Target, the flagellar protein FliS from Rhodospirillaceae: MTNVAKALQAYGVARRAQPPLKVLVEVYDAVLTQVARAKVARVENRREDEFKCLSKATNILTEMDANLNRRDPDALAMTETLSRYYQTVIVQAHTAFRTKGDAGLDRYSSVHRQVLVMRDAWANLAGEPPLTAQEPHQEAVAG

Starting minibinder, 64 residues: MYEEMKKLFRKVAKGVLTEEQIEEKERLIDAAERGEASPDDEEFIRMNLEIFEFLYKIKEKKKK

Folding the sequences together gives this model.
Amino acid sequence: MTNVAKALQAYGVARRAQPPLKVLVEVYDAVLTQVARAKVARVENRREDEFKCLSKATNILTEMDANLNRRDPDALAMTETLSRYYQTVIVQAHTAFRTKGDAGLDRYSSVHRQVLVMRDAWANLAGEPPLTAQEPHQEAVAG
Amino acid sequence: MYEEMKKLFRKVAKGVLTEEQIEEKERLIDAAERGEASPDDEEFIRMNLEIFEFLYKIKEKKKK
Repeated sequence: MTNVAKALQAYGVARRAQPPLKVLVEVYDAVLTQVARAKVARVENRREDEFKCLSKATNILTEMDANLNRRDPDALAMTETLSRYYQTVIVQAHTAFRTKGDAGLDRYSSVHRQVLVMRDAWANLAGEPPLTAQEPHQEAVAG
Repeated sequence: MYEEMKKLFRKVAKGVLTEEQIEEKERLIDAAERGEASPDDEEFIRMNLEIFEFLYKIKEKKKK
């Protein structure tokens, strides 16, 4: 079971407590990874892999939306705004998938940037350093 | 109203985002004022402001 699966379970368990900020950052990192992988698959004309990665990213976002704590009336306005944020990112990710050519690739980059901005804000709140602003896409394996 | 949005965004993003990220968002707010932003871009700006304002309040509470 991956850290993402554990985070989603803890986030959705009864007694909807705010998740640890570090766990939330890890969930955002998973979304970033899947969006980046979808873009690479698009560039390499691997359409089934692109769809799989896109689906993983949007499933994570859907679960984050579904597991927001709506029982706390003091946080309701923030919860509603986060829900709209997640839904907007999901729509833009699907738009990237449907959009051909460079415009589709640009849309993937825009989605990645929007998720990164929010990820860095959560990371800063958790006391973690932001990701390097322009980390090159690294192929971690030799060749 | 957009000028107030820029001031608020910079205030709540200080120490959270890099200066470059803040300037990029300010350029988007300026574009929205000119009617050059897509509806989705305007929605992101408003959502970011609300979320970052909330995070700013949490950071103030968490200060040690």

The site considered lay mainly on the target's helices, between Ala77 and Thr132. All structures, and all judgments of whether binding rose, fell or held, were computed rather than measured. Each variant was built on and compared with the incumbent, the best design up to that point. The starting design had no reliable modelled placement on the target.

L55Y replaced a leucine in the binder's third helix that had no assignable contacts. The model suggested that it hindered recognition of the target. The variant also lacked a dependable pose, so contacts offered no explanation.

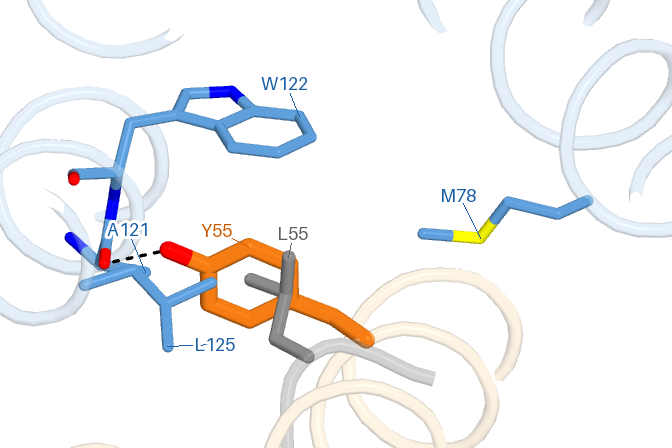
L55Y near target Met78, Trp122 and Leu125, with the old side chain gray, the new one orange and target residues blue. The close-ups each come from a single predicted structure, whose polar contacts are dashed; the discussion ignores those that don't recur across predictions.

Q21Y changed a glutamine in the binder's second helix, likewise without known partners. With it in place, the binder was predicted to bind worse. Its placement remained uncertain, and the starting design was retained.

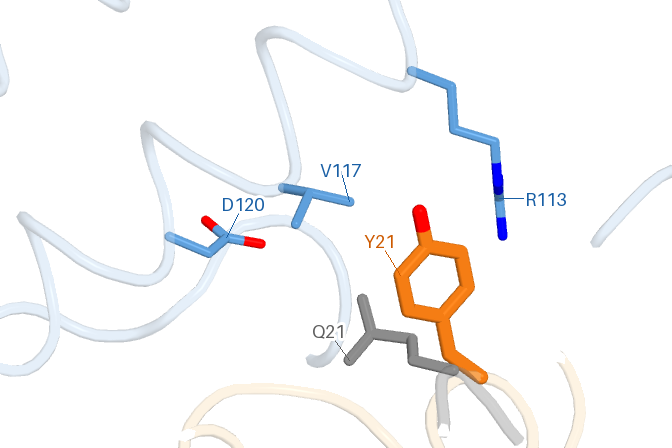
Q21Y near target Arg113, Val117 and Asp120.

F44M exchanged a third-helix phenylalanine, also without defined contacts. The modelled interaction strengthened. The binder now had a credible pose, with Met44 against target Tyr85, Thr88 and Gln114. A flexible chain may have fitted where a rigid ring could not. This variant became the incumbent.

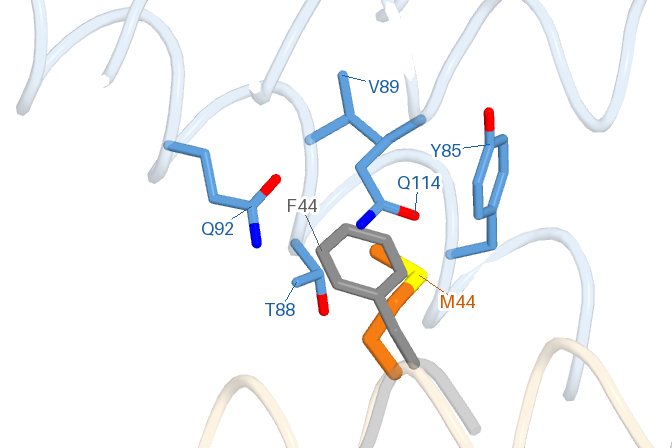
F44M with target Tyr85, Thr88 and Gln114.

Q21F and F54E were introduced together. Binder Gln21 had hydrogen-bonded to target Asp120, and Phe54, in the third helix, had rested on target Met78. Predicted affinity fell sharply, and the pose became unreliable. The lost hydrogen bond, a charge beside methionine, or both could have been responsible.

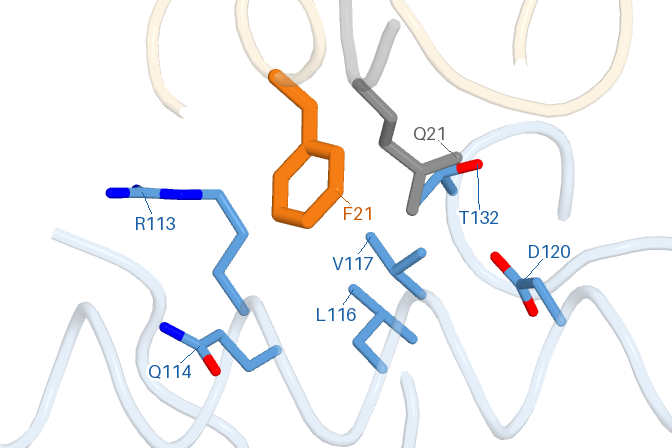
Q21F near target Arg113, Val117 and Asp120.

D41E lengthened an acidic third-helix residue that only grazed target Gln92. The model suggested little effect on recognition. Glu41 found no persistent partner, so the extra reach apparently added nothing, and Asp41 was kept.

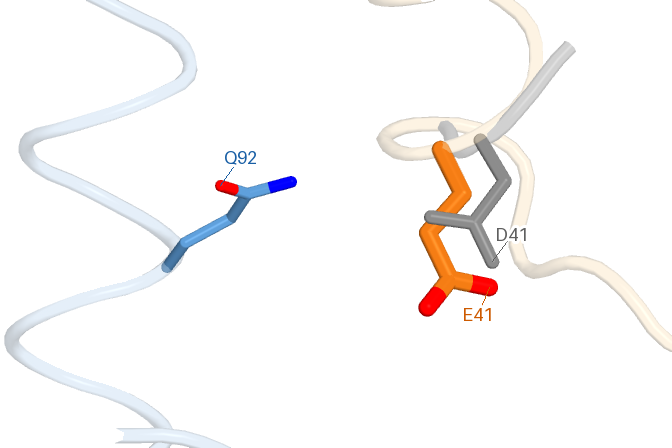
D41E with target Gln92.

F52K replaced a third-helix ring that lay against target Val117 and Ala121. The binder was expected to bind far worse. No trustworthy pose remained, probably because a charged side chain was a poor replacement on this nonpolar patch.

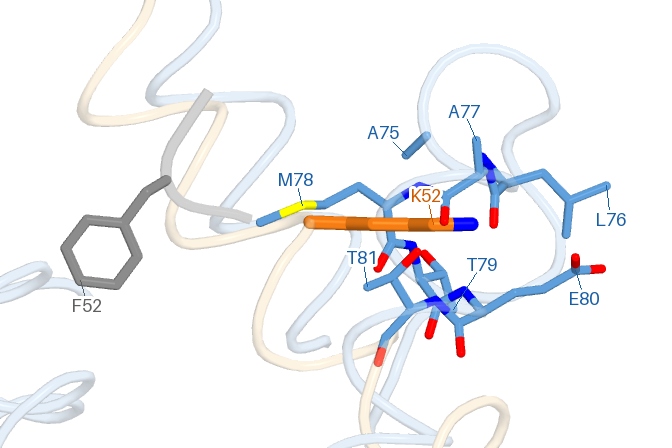
F52K, laid onto the earlier design's pose, with target residues Ala75 to Thr81.

I51S altered the neighboring binder isoleucine, which nestled among target Met78, Thr81, Leu82 and Met118. The computed interaction weakened greatly, and the binder could no longer be placed. Small, polar serine presumably left this largely hydrophobic hollow unfilled.

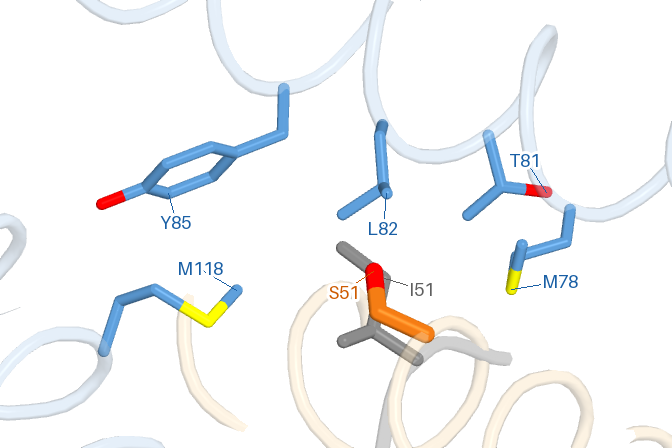
I51S with target Met78, Thr81, Leu82 and Met118.

K62R changed a lysine near the binder's C-terminus that brushed target Leu125. Predicted affinity stayed about the same. Arg62 made equally slight contact, as might be expected of a conservative change at the periphery. Although binder Leu55 gained packing on target Met78, the substitution was not adopted.

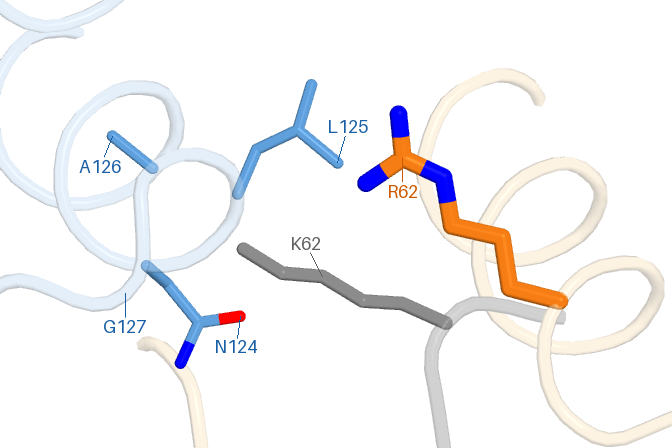
K62R near target Asn124 and Leu125.

N48R enlarged a third-helix asparagine in light contact with target Tyr85 and Gln114. The model suggested that it severely hindered recognition, and no convincing pose survived. The position probably lacked room for a long, charged side chain, despite asparagine's sparse contacts.

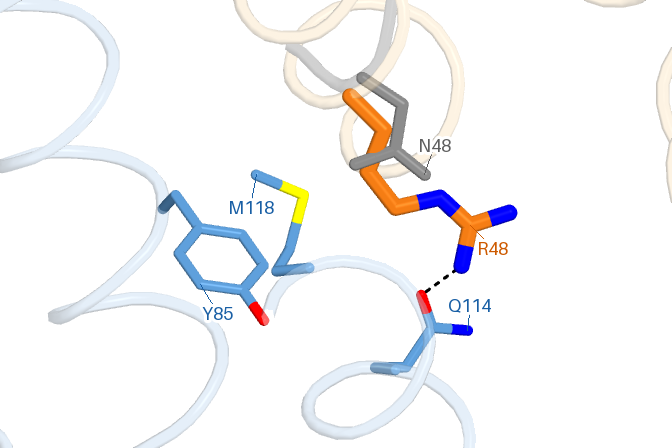
N48R with target Tyr85, Gln114 and Met118.

M47L replaced a third-helix methionine lying across target Thr81, Arg84, Tyr85 and Thr88. The binder was predicted to bind about as well as before. Leu47 lost Thr88 but kept the other partners, suggesting that similar nonpolar bulk sufficed. Met47 was retained.

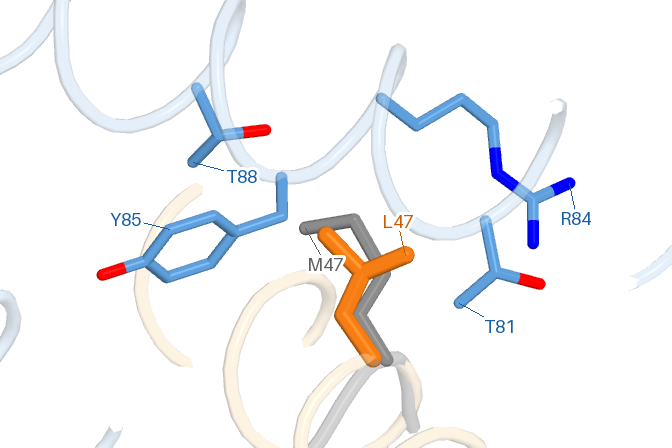
M47L with target Thr81, Arg84, Tyr85 and Thr88.

V16L was combined with K25Q. Val16, in a binder loop, had touched target Ala121 and Asn124, while Lys25, in the second helix, had hydrogen-bonded to target Gln114. The modelled interaction strengthened greatly. Leu16 packed on Ala121 and Leu125, and Gln25 kept the bond to Gln114. Elsewhere, binder Ser38 and the Asp40 backbone gained hydrogen bonds to target Arg107 and Gln92, respectively, while binder Ile51 lost target Met78. Longer nonpolar reach or removal of a positive charge near target Arg113 may have helped, but neither substitution was tested alone. Both entered the incumbent.

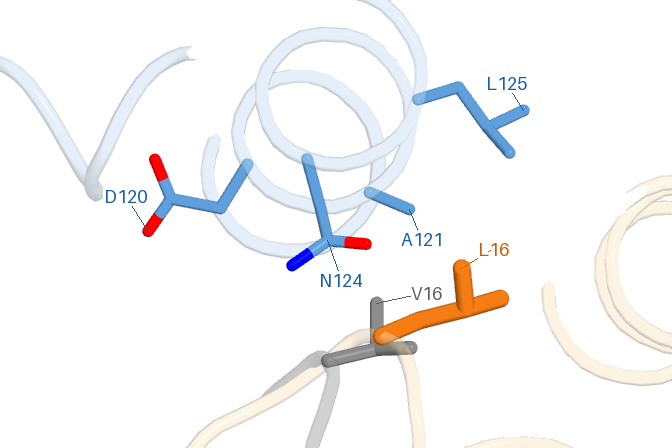
V16L with target Ala121, Asn124 and Leu125.

F52V shrank the binder ring that now covered target Val117, Met118 and Ala121. Predicted affinity went down. Val52 made only marginal contact with Ala121, and binder Leu16 lost that same partner. New packing by binder Gln21 and Leu55 apparently did not compensate, implying that nonpolar character without sufficient size was inadequate.

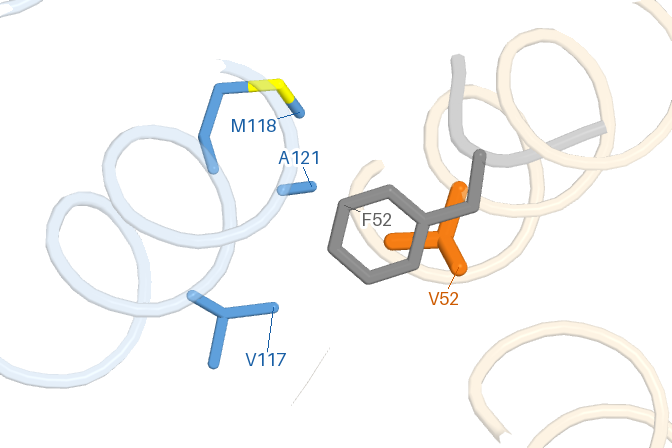
F52V with target Val117, Met118 and Ala121.

E50Q and F52W were made together in the third helix. Binder Glu50 had touched target Thr81 and formed a salt bridge with Arg84, while Phe52 covered the patch just described. The model suggested that the pair strongly hindered recognition. Gln50 lost the salt bridge and only skimmed Thr81, and Trp52 kept Val117 and Met118 but lost Ala121. The missing charge and the larger ring were both plausible causes and could not be separated.

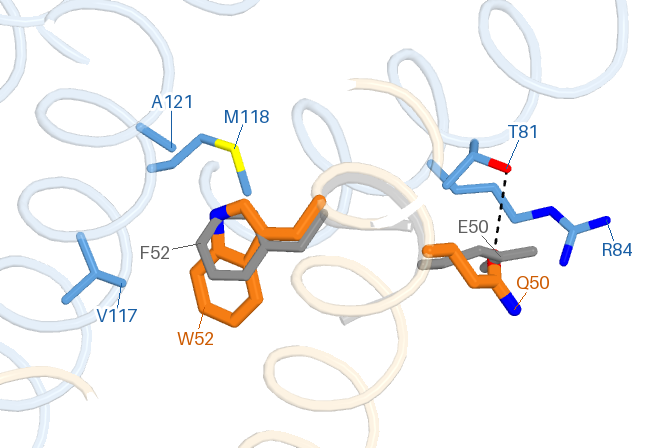
E50Q and F52W with target Thr81, Arg84, Val117, Met118 and Ala121.

F54Q replaced the binder phenylalanine resting on target Ala77 and Met78. The binder was predicted to bind better. Gln54 preserved that packing and added hydrogen bonds to target Thr81 and the Met78 backbone, which suggested that a neutral amide could satisfy polar groups that the ring could not. Among other shifts, binder Glu43 bonded to target Gln92 and Leu55 packed on Met78, while binder Met44 lost target Tyr85. The substitution was carried forward.

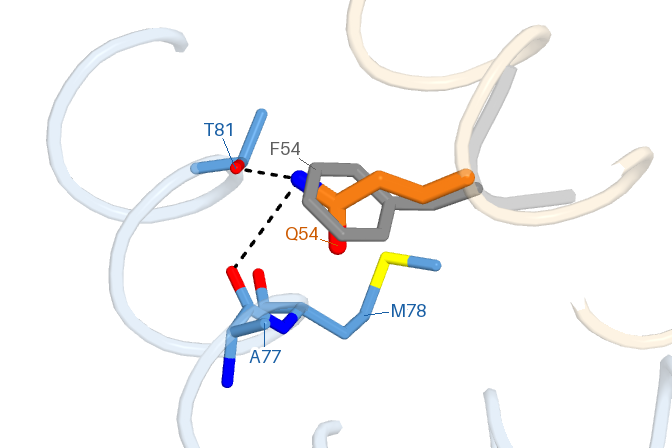
F54Q with target Ala77, Met78 and Thr81, the old binder laid onto the new pose.

D40S shortened an aspartate near the start of the binder's third helix. It had packed on target Gln92 and Arg107, bonding to the former through its backbone and forming a salt bridge with the latter. The computed interaction strengthened. Ser40 hydrogen-bonded to both residues. Binder Ser38 switched its hydrogen bond from Arg107 to target Ser110, binder Pro39 packed on Arg107, and binder Asp41 traded its own Arg107 salt bridge for packing on Ser110. The smaller residue may have let this segment seat more closely, outweighing the lost charge pairs. This variant became the incumbent.

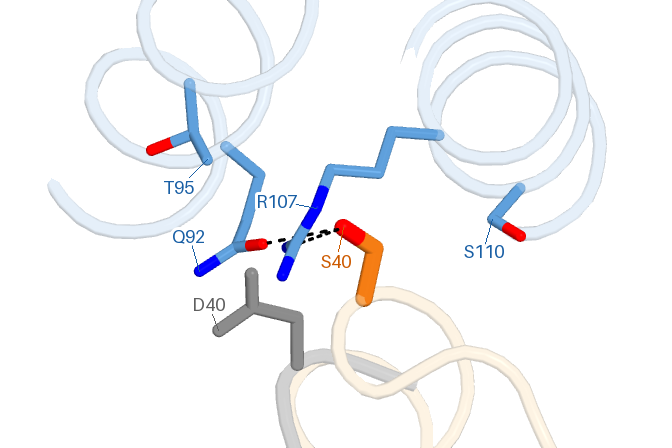
D40S with target Gln92, Arg107 and Ser110.

F52A removed the binder's ring from target Val117, Met118 and Ala121. Predicted affinity dropped steeply, and the pose was no longer dependable. A methyl group presumably covered too little of the patch, consistent with the milder loss seen with valine.

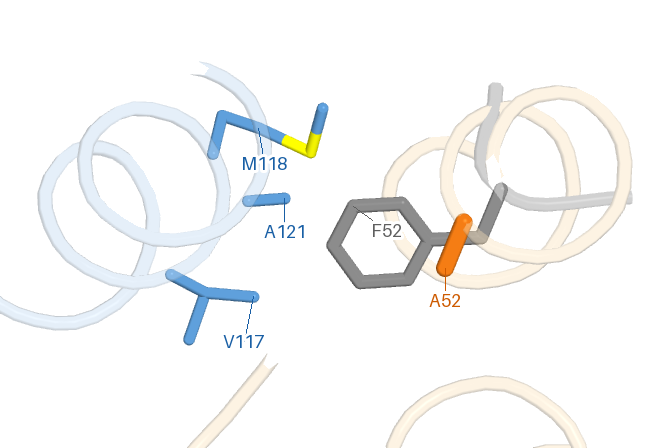
F52A with target Val117, Met118 and Ala121.

Q25F replaced the binder glutamine that hydrogen-bonded to target Gln114 and leaned on Val117. The model suggested that it greatly hindered recognition, and it left no reliable placement. Both lysine and glutamine had bonded to Gln114, so the likely cause was a bulky ring unable to do so.

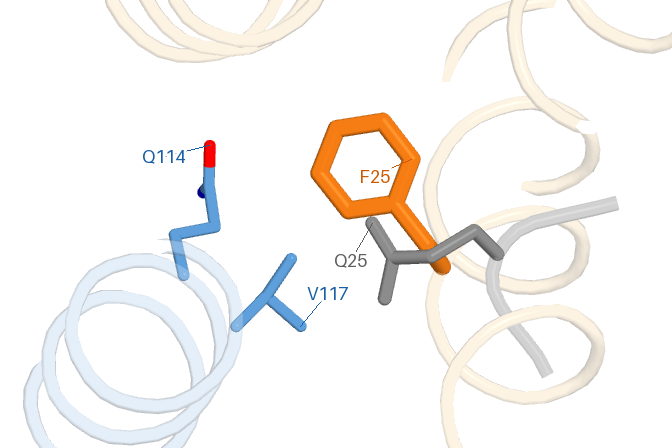
Q25F with target Gln114 and Val117.

The best design overall carried V16L, K25Q, D40S, F44M and F54Q. It had a confidently modelled interface and was predicted to bind far better than the start.

Final sequence: MYEEMKKLFRKVAKGLLTEEQIEEQERLIDAAERGEASPSDEEMIRMNLEIFEQLYKIKEKKKK

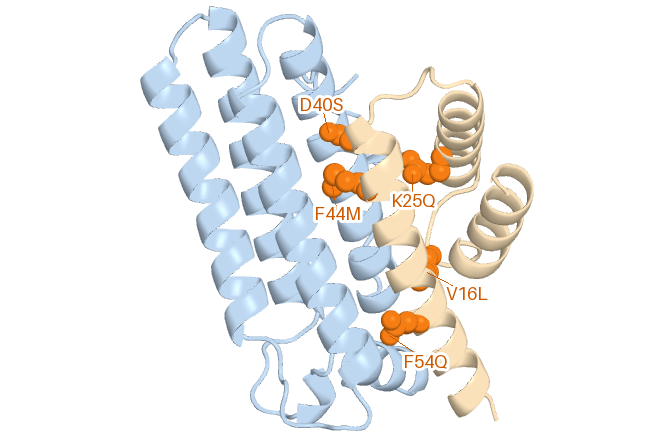
The final complex, with the target pale blue, the binder pale orange and side chains that differ from the start as orange spheres.

The predictions favored a nonpolar core on the binder's third helix. Position 51 called for a substantial hydrophobic side chain, with isoleucine finally contacting target Leu82, Tyr85, Met118 and Trp122. Position 52 favored phenylalanine over target Val117, Met118 and Ala121. Methionine suited position 44, and methionine or leucine served at 47. Binder Leu55 and Leu16 extended the core toward target Leu125.

Around this core, the predictions favored neutral hydrogen-bonding residues on the binder: Gln54 for target Thr81 and the nearby backbone, Gln25 and Asn48 for target Gln114, and Ser40 for target Gln92 and Arg107. Binder Gln21 bonded to target Asp120, and Glu50 paired with target Arg84, although neither contact was tested in isolation. The changes to avoid, by these predictions, were smaller or charged residues at binder position 52, serine at 51, arginine at 48, and aromatic rings at 21, 25, 44 or 55. Conservative exchanges at 41 and 62 offered no computed gain.